The target was the anti-sigma factor antagonist from Actinomycetes: MGLWVGSEVFNGWRVVAVVGELDFDTVPMLATRLEEDVTGGWAVLDLGGVTFMTSAGLALLLEWHRRLAEKGGALRIAAPQAQVLRLFALADVVHVLDVRGTTQEACG

The starting antibody Fv, numbered sequentially along each chain, was: VH: QVQLQESGPGLVKPSETLSLTCTVSGFSVSSYDLHWVRQAPGKGLEWLGVITPGGSTYYNTPFTSRLTISVDTSKNQFSLKLSSVTAADTAVYYCARLGARYFDHWGQGTLVTVSS VL: EIVLTQSPDFQSVTPKEKVTITCRASQSIGNSLHWYQQKPDQSPKLLIKHGDELQSGIPSRFSGSGSGTDFTLTINSLEAEDAATYYCQQQASYPFTFGQGTKLEIK

The two are predicted to dock like this:
């Protein structure tokens, strides 16, 4: 399965939606879209369509978390599936990534 | 109020270029992935392509050599050009906006007929 | 390219009956399958997103189920206004693709 990425602006947040599998081969596509679309300091990654994520995907999330925090903004994570949440827990980053249940909550 | 409206000539001659414009209101063309979809009379829906906020385009495989999607931010419009048309390109053409992970708004569609 | 195959192509139905339409994807698409209703001379209208989530404003007689490759749209107790063509659409990868459509008519 490949990866698809789309984006919108909602309530002042750049929402980037990701569908598919985030691994070493697909992460560059998401990285490119983040560079192109996230020009401000406030972004939400909607992971509701992400069925699988490796450490490569997690590394990209953490890089963007740090990048936006340095700008005085924030990255929030919306709607991760259970297997992605388990990866966050195993990597001990649940307290670092601002996880919300829905995109609407993440844009609040 | 979010709205999308297709406009352009309803009749195009074979071998010429089909050119359509989608005028949007209630949002900026630079904030969303913007799509074109068509439907030949009595047939199903066919996705044509997309332009992203960053200006990148992705076209459905049969159209890669003939299709151009572009944006005009000053007019809040995006456009479709399809070159070298034939009767097979006769269809209702829709512009559509992609929300997070689904098309949340569609234009009403415009019929383009390719005929001598 | 991901092919979506709907069944049936056409069905003539009596009001109040339960209607089931299926969509099969040529490969797994997770939950990235949406259902649209289209009436003559109208643009598609979203009914179900992400396989099973009812869109706001859509009557509760519509429901969706499935994930991976096999998806189902159900209309419980068909109303006359439900005569339309129904399409599934995948959004797991470009190019986006639609099923061939299922036309429902009222007997």
């Amino acid at each position: 399965m490949g990866l698809w990425v789309g984006s919108e602006v909602f309530n002042g947040w750049r929402v980037v939606a990701v569908v598919g599998e985030l691994d070493f081969d697909t992460v560059p596509m998401l990285a490119t879209r983040l560079e192109e679309d996230v020009t401000g300091g406030w972004a939400v990654l909607d992971l509701g369509g992400v069925t699988f994520m490796t450490s490569a995907g997690l590394a990209l999330l953490l890089e963007w978390h740090r990048r936006l925090a340095e700008k005085g903004g924030a990255l929030r994570i919306a709607a991760p599936q259970a297997q992605v949440l388990r990866l966050f827990a195993l990597a001990d980053v649940v307290h670092v990534l601002d996880v919300r249940g829905t995109t609407q909550e993440a844009c609040g | 109020q979010v709205q999308l409206q297709e406009s352009g000539p309803g009749l195009v001659k074979p071998s010429e270029t089909l050119s359509l414009t989608c005028t949007v209101s209630g949002f900026s063309v630079s904030s969303y992935d913007l799509h074109w979809v068509r439907q030949a009379p009595g047939k199903g829906l066919e996705w044509l392509g997309v332009i992203t906020p960053g200006g990148s385009t992705y076209y459905n495989t049969p159209f890669t050599s003939r299709l151009t999607i572009s944006v005009d931010t000053s007019k809040n419009q995006f456009s479709l050009k399809l070159s070298s048309v034939t009767a097979a390109d006769t269809a209702v053409y829709y512009c559509a906006r992609l929300g997070a992970r689904y098309f949340d708004h569609w234009g009403q569609g415009t019929l383009v007929t390719v005929s001598s | 390219e991901i092919v979506l195959t709907q069944s049936p192509d056409f069905q003539s139905v009596t009001p109040k009956e339960k209607v089931t339409i299926t969509c099969r994807a040529s490969q797994s698409i997770g939950n990235s399958l949406h259902w649209y209703q289209q009436k003559p001379d109208q643009s598609p209208k979203l009914l179900i997103k992400h396989g099973d989530e009812l869109q706001s404003g859509i009557p509760s007689r519509f429901s969706g189920s499935g994930s991976g490759t096999d998806f189902t749209l159900t209309i419980n107790s068909l109303e006359a206004e439900d005569a339309a063509t129904y399409y599934c659409q995948q959004q797991a990868s470009y190019p986006f693709t639609f099923g061939q459509g299922t036309k429902l008519e009222i007997k």

All structures and effects on binding here are computed predictions, not measurements.

The first design carried H:p.Asp33Tyr in CDR-H1 (H: and L: mark the antibody's heavy and light chains, and target residues have no prefix). The aspartate formed a salt bridge with Arg33. Binding was expected to decrease sharply relative to the start, and the complex could not be placed reliably. Tyrosine probably cost the charge pairing while adding awkward bulk.

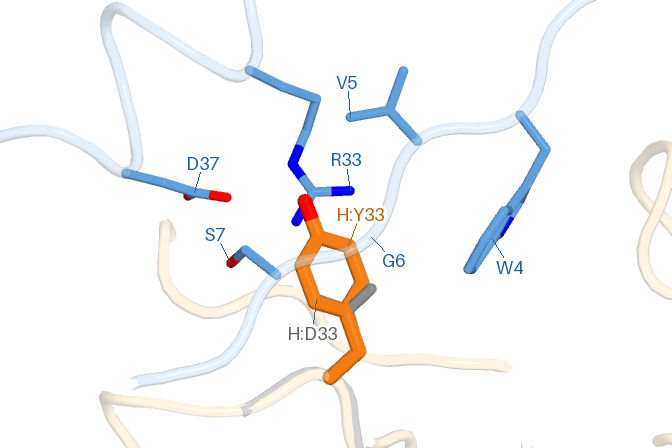
H:p.Asp33Tyr laid onto the earlier pose, with the old side chain gray, the new one orange, and target residues including Ser7, Arg33 and Asp37 blue. Each close-up shows one of several predicted models, with close polar atoms joined by dashes; the text goes by what most predictions agree on, which may be fewer bonds.

In the same loop, H:p.Ser31Arg replaced a serine that rested against Val9 and hydrogen-bonded through its backbone to Arg14. This likely disfavored complex formation by a wide margin. No dependable binding mode emerged, perhaps because a long, positive side chain was repelled by Arg14.

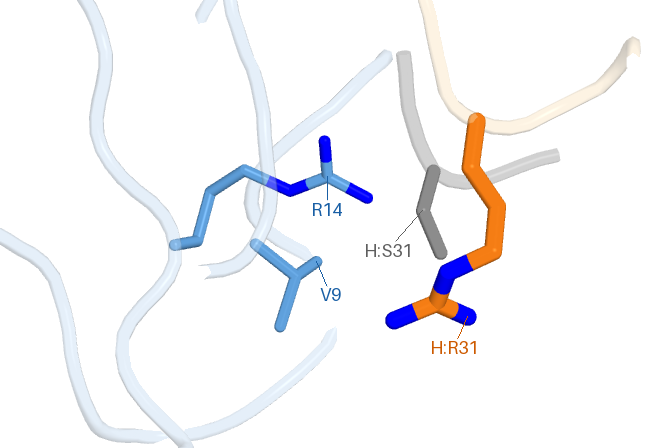
H:p.Ser31Arg beside target Val9 and Arg14.

L:p.Ala92Val enlarged a CDR-L3 alanine that only grazed Leu3, Trp4 and Val19. The predicted grip neither tightened nor loosened, so alanine stayed. Valine still just brushed Leu3 and Trp4, suggesting that its extra carbons found little to bury.

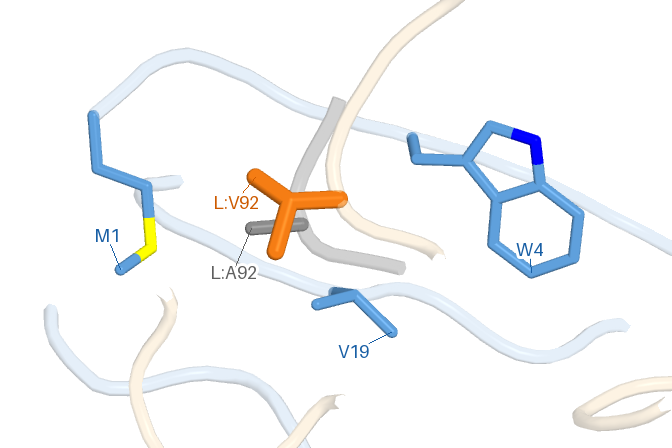
L:p.Ala92Val with target Met1, Trp4 and Val19.

H:p.Ser31Asp changed the serine next to Val9 and Arg14 to an acid. Following this substitution, the target was predicted to be bound better, and the design became the running best. Aspartate kept those contacts and added a backbone-to-backbone hydrogen bond with Val9, while H:Asp33 gained a hydrogen bond to the Ser7 backbone. Given the arginine result, negative charge near Arg14 is a plausible explanation, although no salt bridge appeared there.

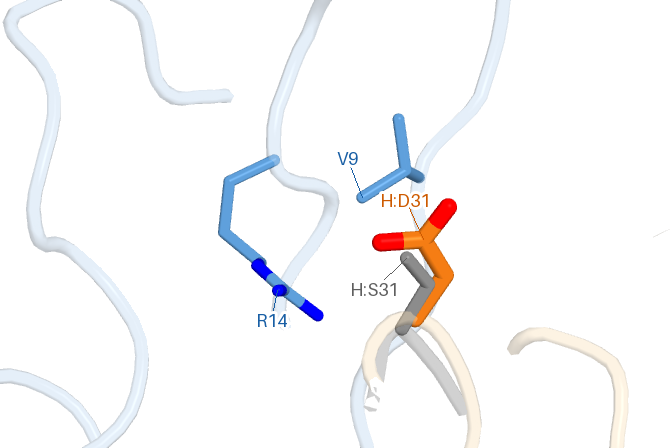
H:p.Ser31Asp beside target Val9 and Arg14.

In CDR-H3, H:p.Arg101Asn shortened an arginine that lay against Ala17 and Gly48. Binding was expected to decrease relative to the running best. Asparagine hydrogen-bonded to Asp46 but gave up the packing, and that polar contact apparently could not replace the surface covered by the longer side chain.

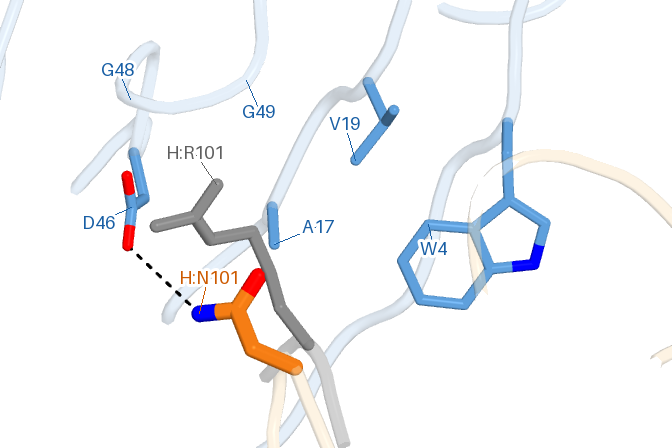
H:p.Arg101Asn among target residues including Ala17, Asp46 and Gly48.

H:p.Gly54Tyr put a ring on a CDR-H2 glycine whose backbone hydrogen-bonded to Asp37. It likely left complex formation about unaffected and was not kept. Tyrosine leaned on Glu36 and H:Asp33 gained a backbone-to-backbone bond with Ser7, but Asp37 lost both the hydrogen bond and its packing with H:Pro53. The gains and losses may have cancelled.

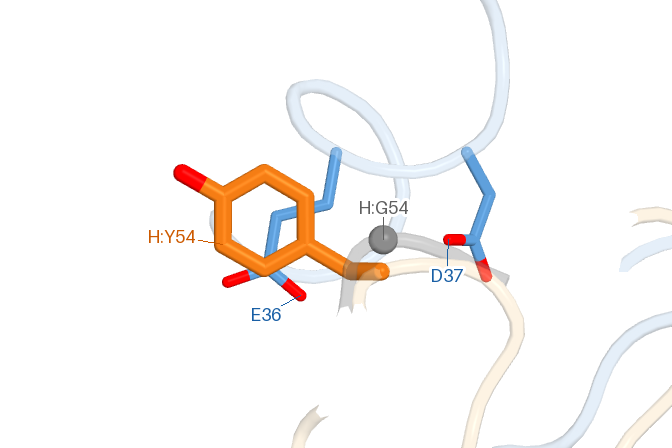
H:p.Gly54Tyr with target Glu36 and Asp37.

The next design combined H:p.Ser56Tyr in CDR-H2 with H:p.Gly99Arg in CDR-H3. The serine hydrogen-bonded to Glu36, and the glycine scarcely reached Glu8. The modelled grip loosened greatly. Yet H:Tyr56 packed against Glu36, and H:Arg99 lay against Glu8 and Phe10 with a salt bridge to Glu8. H:Asp33 also gained a backbone bond with Ser7, and H:Asp104 no longer sat near the like-charged Glu8. These contacts do not explain the result, and neither substitution can be blamed individually.

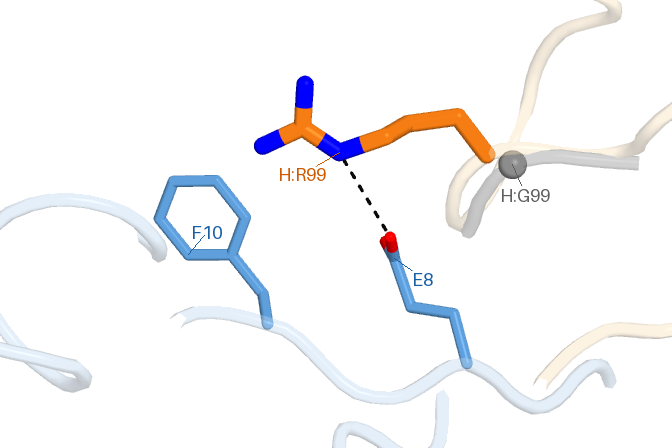
H:p.Gly99Arg with target Glu8 and Phe10.

H:p.Arg101Ser swapped the arginine covering Ala17 and Gly48 for a small polar residue. The target was predicted to be bound worse than by the running best. Serine made only glancing contact with Trp4 and Ala17, although the H:Ser30 backbone picked up a hydrogen bond to Arg14. As with asparagine, the arginine's reach, and possibly its charge, seemed to be missed.

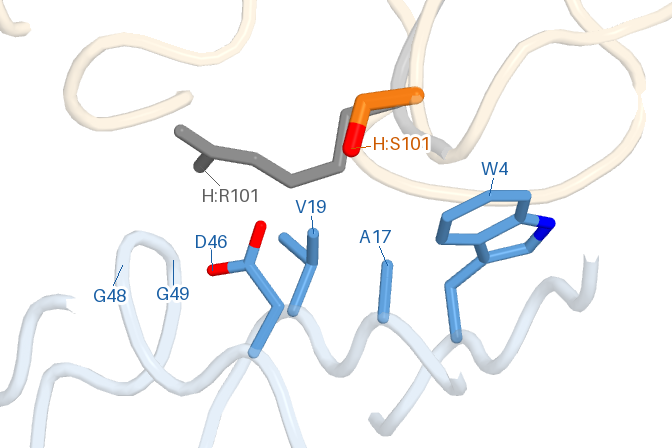
H:p.Arg101Ser among target residues including Trp4, Ala17 and Gly48.

H:p.Asp33Leu replaced the aspartate that now engaged both Arg33 and the Ser7 backbone. Binding was expected to fall far below that of the running best, and no trustworthy arrangement of the complex was found. Leucine is roughly aspartate's shape, but its side chain offers neither charge nor hydrogen bonds, which points to lost polar chemistry more than to size.

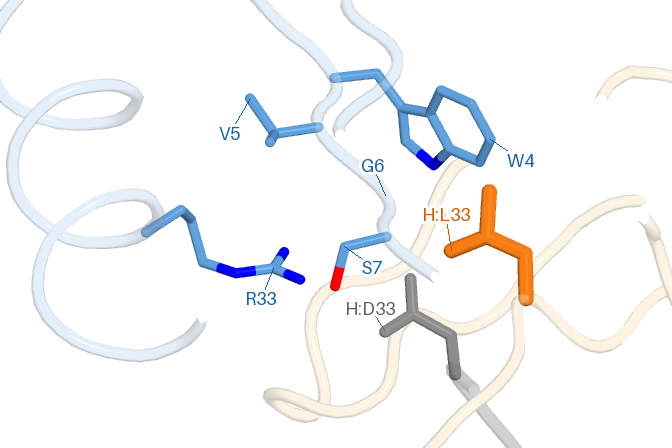
H:p.Asp33Leu facing target Trp4 through Ser7, and Arg33.

H:p.Asp33Asn came paired with L:p.Ser32Ala, altering that same aspartate and a CDR-L1 serine that skimmed Val19. Together they likely disfavored complex formation strongly, and the antibody's placement became uncertain. Asparagine can hydrogen-bond but cannot form a salt bridge, so a need for negative charge would fit every replacement of H:Asp33. The light-chain substitution may also have contributed.

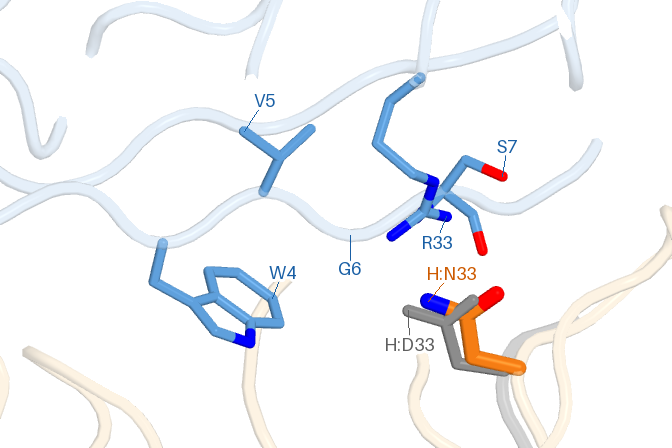
H:p.Asp33Asn laid onto the earlier pose, near target residues including Ser7 and Arg33.

In CDR-H1, H:p.Tyr32Pro removed a tyrosine that packed against Glu8 and hydrogen-bonded to the Val9 backbone. The predicted grip tightened, making this the running best. Proline kept the Glu8 packing and H:Asp33 gained a backbone-to-backbone bond with Ser7, although Val9 lost its hydrogen bonds with the tyrosine and the H:Asp31 backbone. Proline restricts backbone rotation and may have held the loop in a shape suited to the target strand.

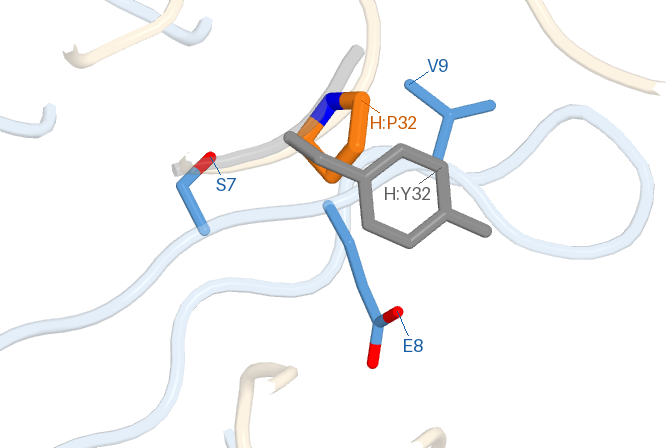
H:p.Tyr32Pro alongside target Ser7, Glu8 and Val9.

Another design joined H:p.Tyr102Trp in CDR-H3 to L:p.Tyr94Asn in CDR-L3. H:Tyr102 lightly touched Glu8 and Gln104, whereas L:Tyr94 both packed against Trp4 and hydrogen-bonded to it. The target was predicted to be bound far worse than by the running best. H:Trp102 settled against Thr103, while L:Asn94 had no lasting target contact. Losing the hold on Trp4 is a plausible cause, though the pair did not isolate it.

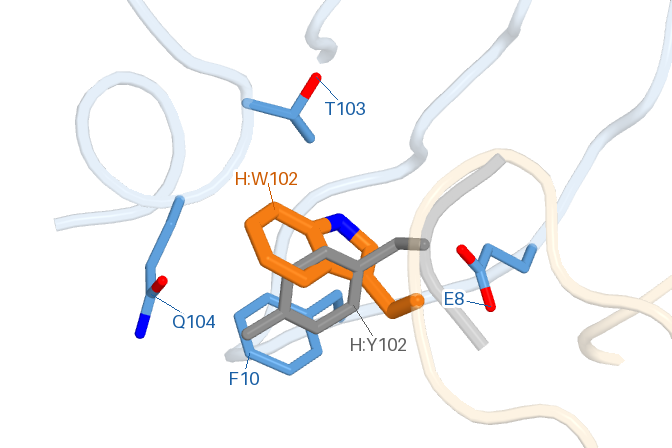
H:p.Tyr102Trp with target Glu8, Phe10, Thr103 and Gln104.

H:p.Gly54Tyr then reappeared with L:p.Gln91Phe in CDR-L3. By now the glycine only grazed Asp37, while the glutamine lay against Trp4. Binding was expected to increase, and both substitutions entered the running best. H:Tyr54 packed against Glu36 and L:Phe91 against Trp4. Elsewhere, H:Asp33 gained packing with Gly6, and H:Leu98 with Gly6 and Ser7. An aromatic ring may suit Trp4 better than an amide does. However, the phenylalanine was never tested alone, and the neutral result for H:Tyr54 came on an earlier background, so the credit belongs to the pair.

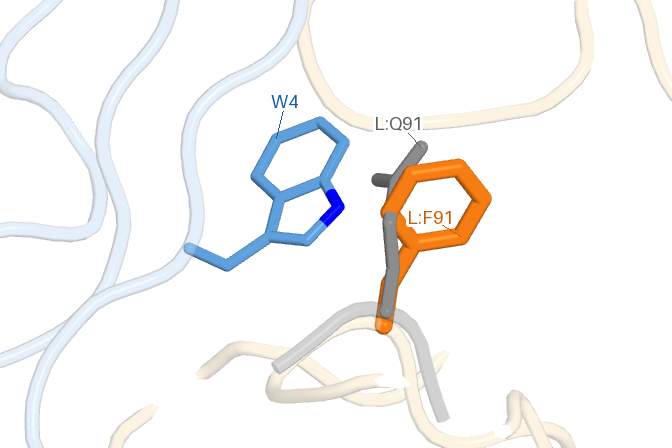
L:p.Gln91Phe beside target Trp4.

H:p.Pro53Asn exchanged a CDR-H2 proline resting on Asp37. This likely disfavored complex formation severely, leaving no reliable structure to inspect. The proline may have been shaping the loop as well as supplying a contact, a job the more flexible asparagine would do poorly.

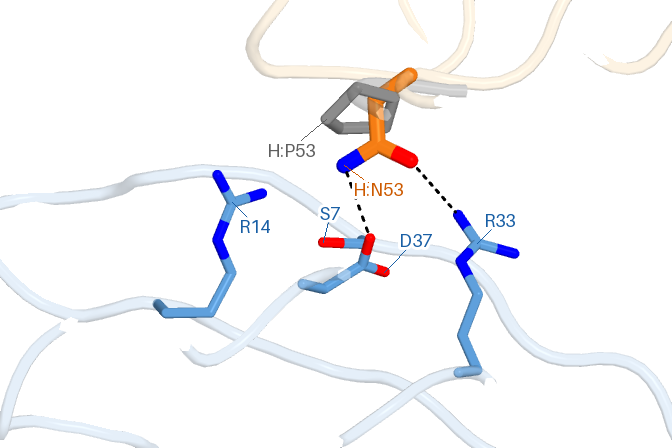
H:p.Pro53Asn with target Ser7, Arg14, Arg33 and Asp37.

L:p.Gly30Asp added an acidic side chain to a CDR-L1 glycine in marginal contact with Thr51. The computed grip loosened drastically, and the binding mode was unresolved. So faint a contact does not explain the loss, though the loop might need glycine's small size or backbone freedom.

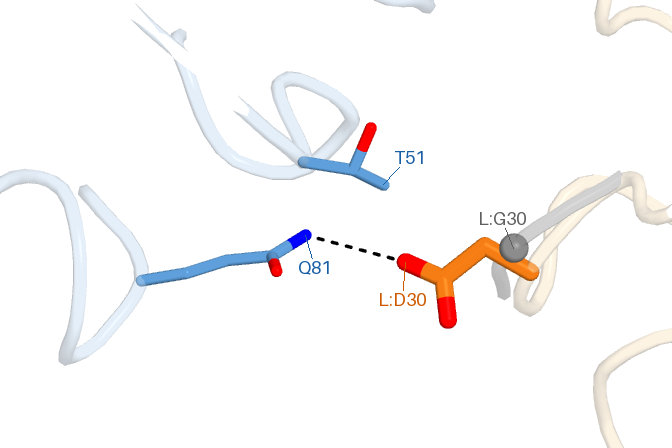
L:p.Gly30Asp near target Thr51 and Gln81.

L:p.Tyr94Arg replaced the tyrosine that packed against and hydrogen-bonded to Trp4. The target was predicted to be bound worse than by the running best. Arginine hardly reached Trp4. In line with the design containing L:Asn94, this suggests that a ring bearing a hydroxyl suits the tryptophan better than polar groups alone.

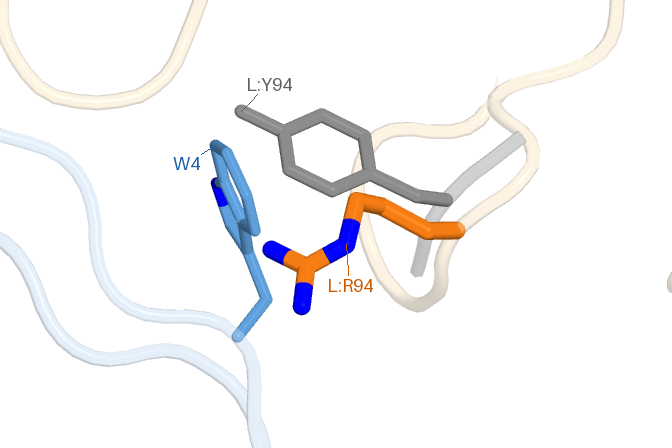
L:p.Tyr94Arg beside target Trp4.

The best design overall carried H:p.Ser31Asp, H:p.Tyr32Pro, H:p.Gly54Tyr and L:p.Gln91Phe. It had a confidently modelled interface and was predicted to bind far better than the start. Its sequence was: VH: QVQLQESGPGLVKPSETLSLTCTVSGFSVSDPDLHWVRQAPGKGLEWLGVITPYGSTYYNTPFTSRLTISVDTSKNQFSLKLSSVTAADTAVYYCARLGARYFDHWGQGTLVTVSS VL: EIVLTQSPDFQSVTPKEKVTITCRASQSIGNSLHWYQQKPDQSPKLLIKHGDELQSGIPSRFSGSGSGTDFTLTINSLEAEDAATYYCQQFASYPFTFGQGTKLEIK

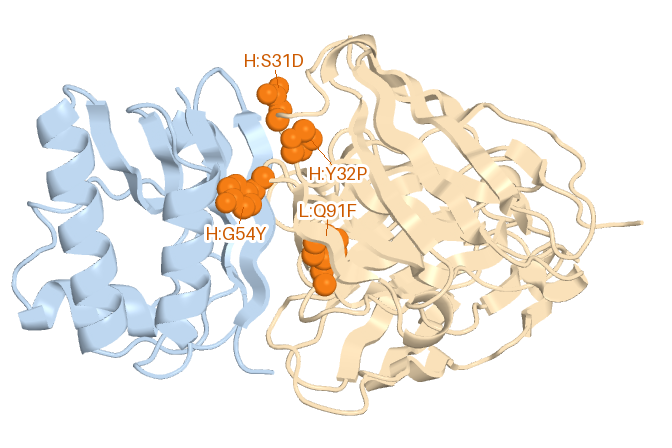
The whole final complex, with the target pale blue, the antibody pale orange and the side chains that differ from the start as orange spheres.

The predictions favored a binder that follows the target strand from Trp4 to Val9 and matches the charges nearby. On the heavy chain, that meant H:Asp33 to pair with Arg33 and bond to the Ser7 backbone, an acidic H:Asp31 near Arg14, and a rigid H:Pro32 against Glu8. H:Pro53 and H:Tyr54 met the helix at Asp37 and Glu36, though the tyrosine showed no benefit alone. The long, positive H:Arg101 covered Ala17, Val19, Gly48 and Gly49 and formed a salt bridge with Asp46 in the final model. Around Trp4, the favored setting was aromatic and hydrophobic, made of L:Phe91, L:Tyr94, L:Phe96 and H:Leu98.

The predictions argued against neutral replacements for H:Asp33, arginine at H:31, short polar residues at H:101, and giving up the ring of L:Tyr94. They also disfavored asparagine at H:53, aspartate at L:30, and H:Tyr56 combined with H:Arg99, despite the new contacts that pair made.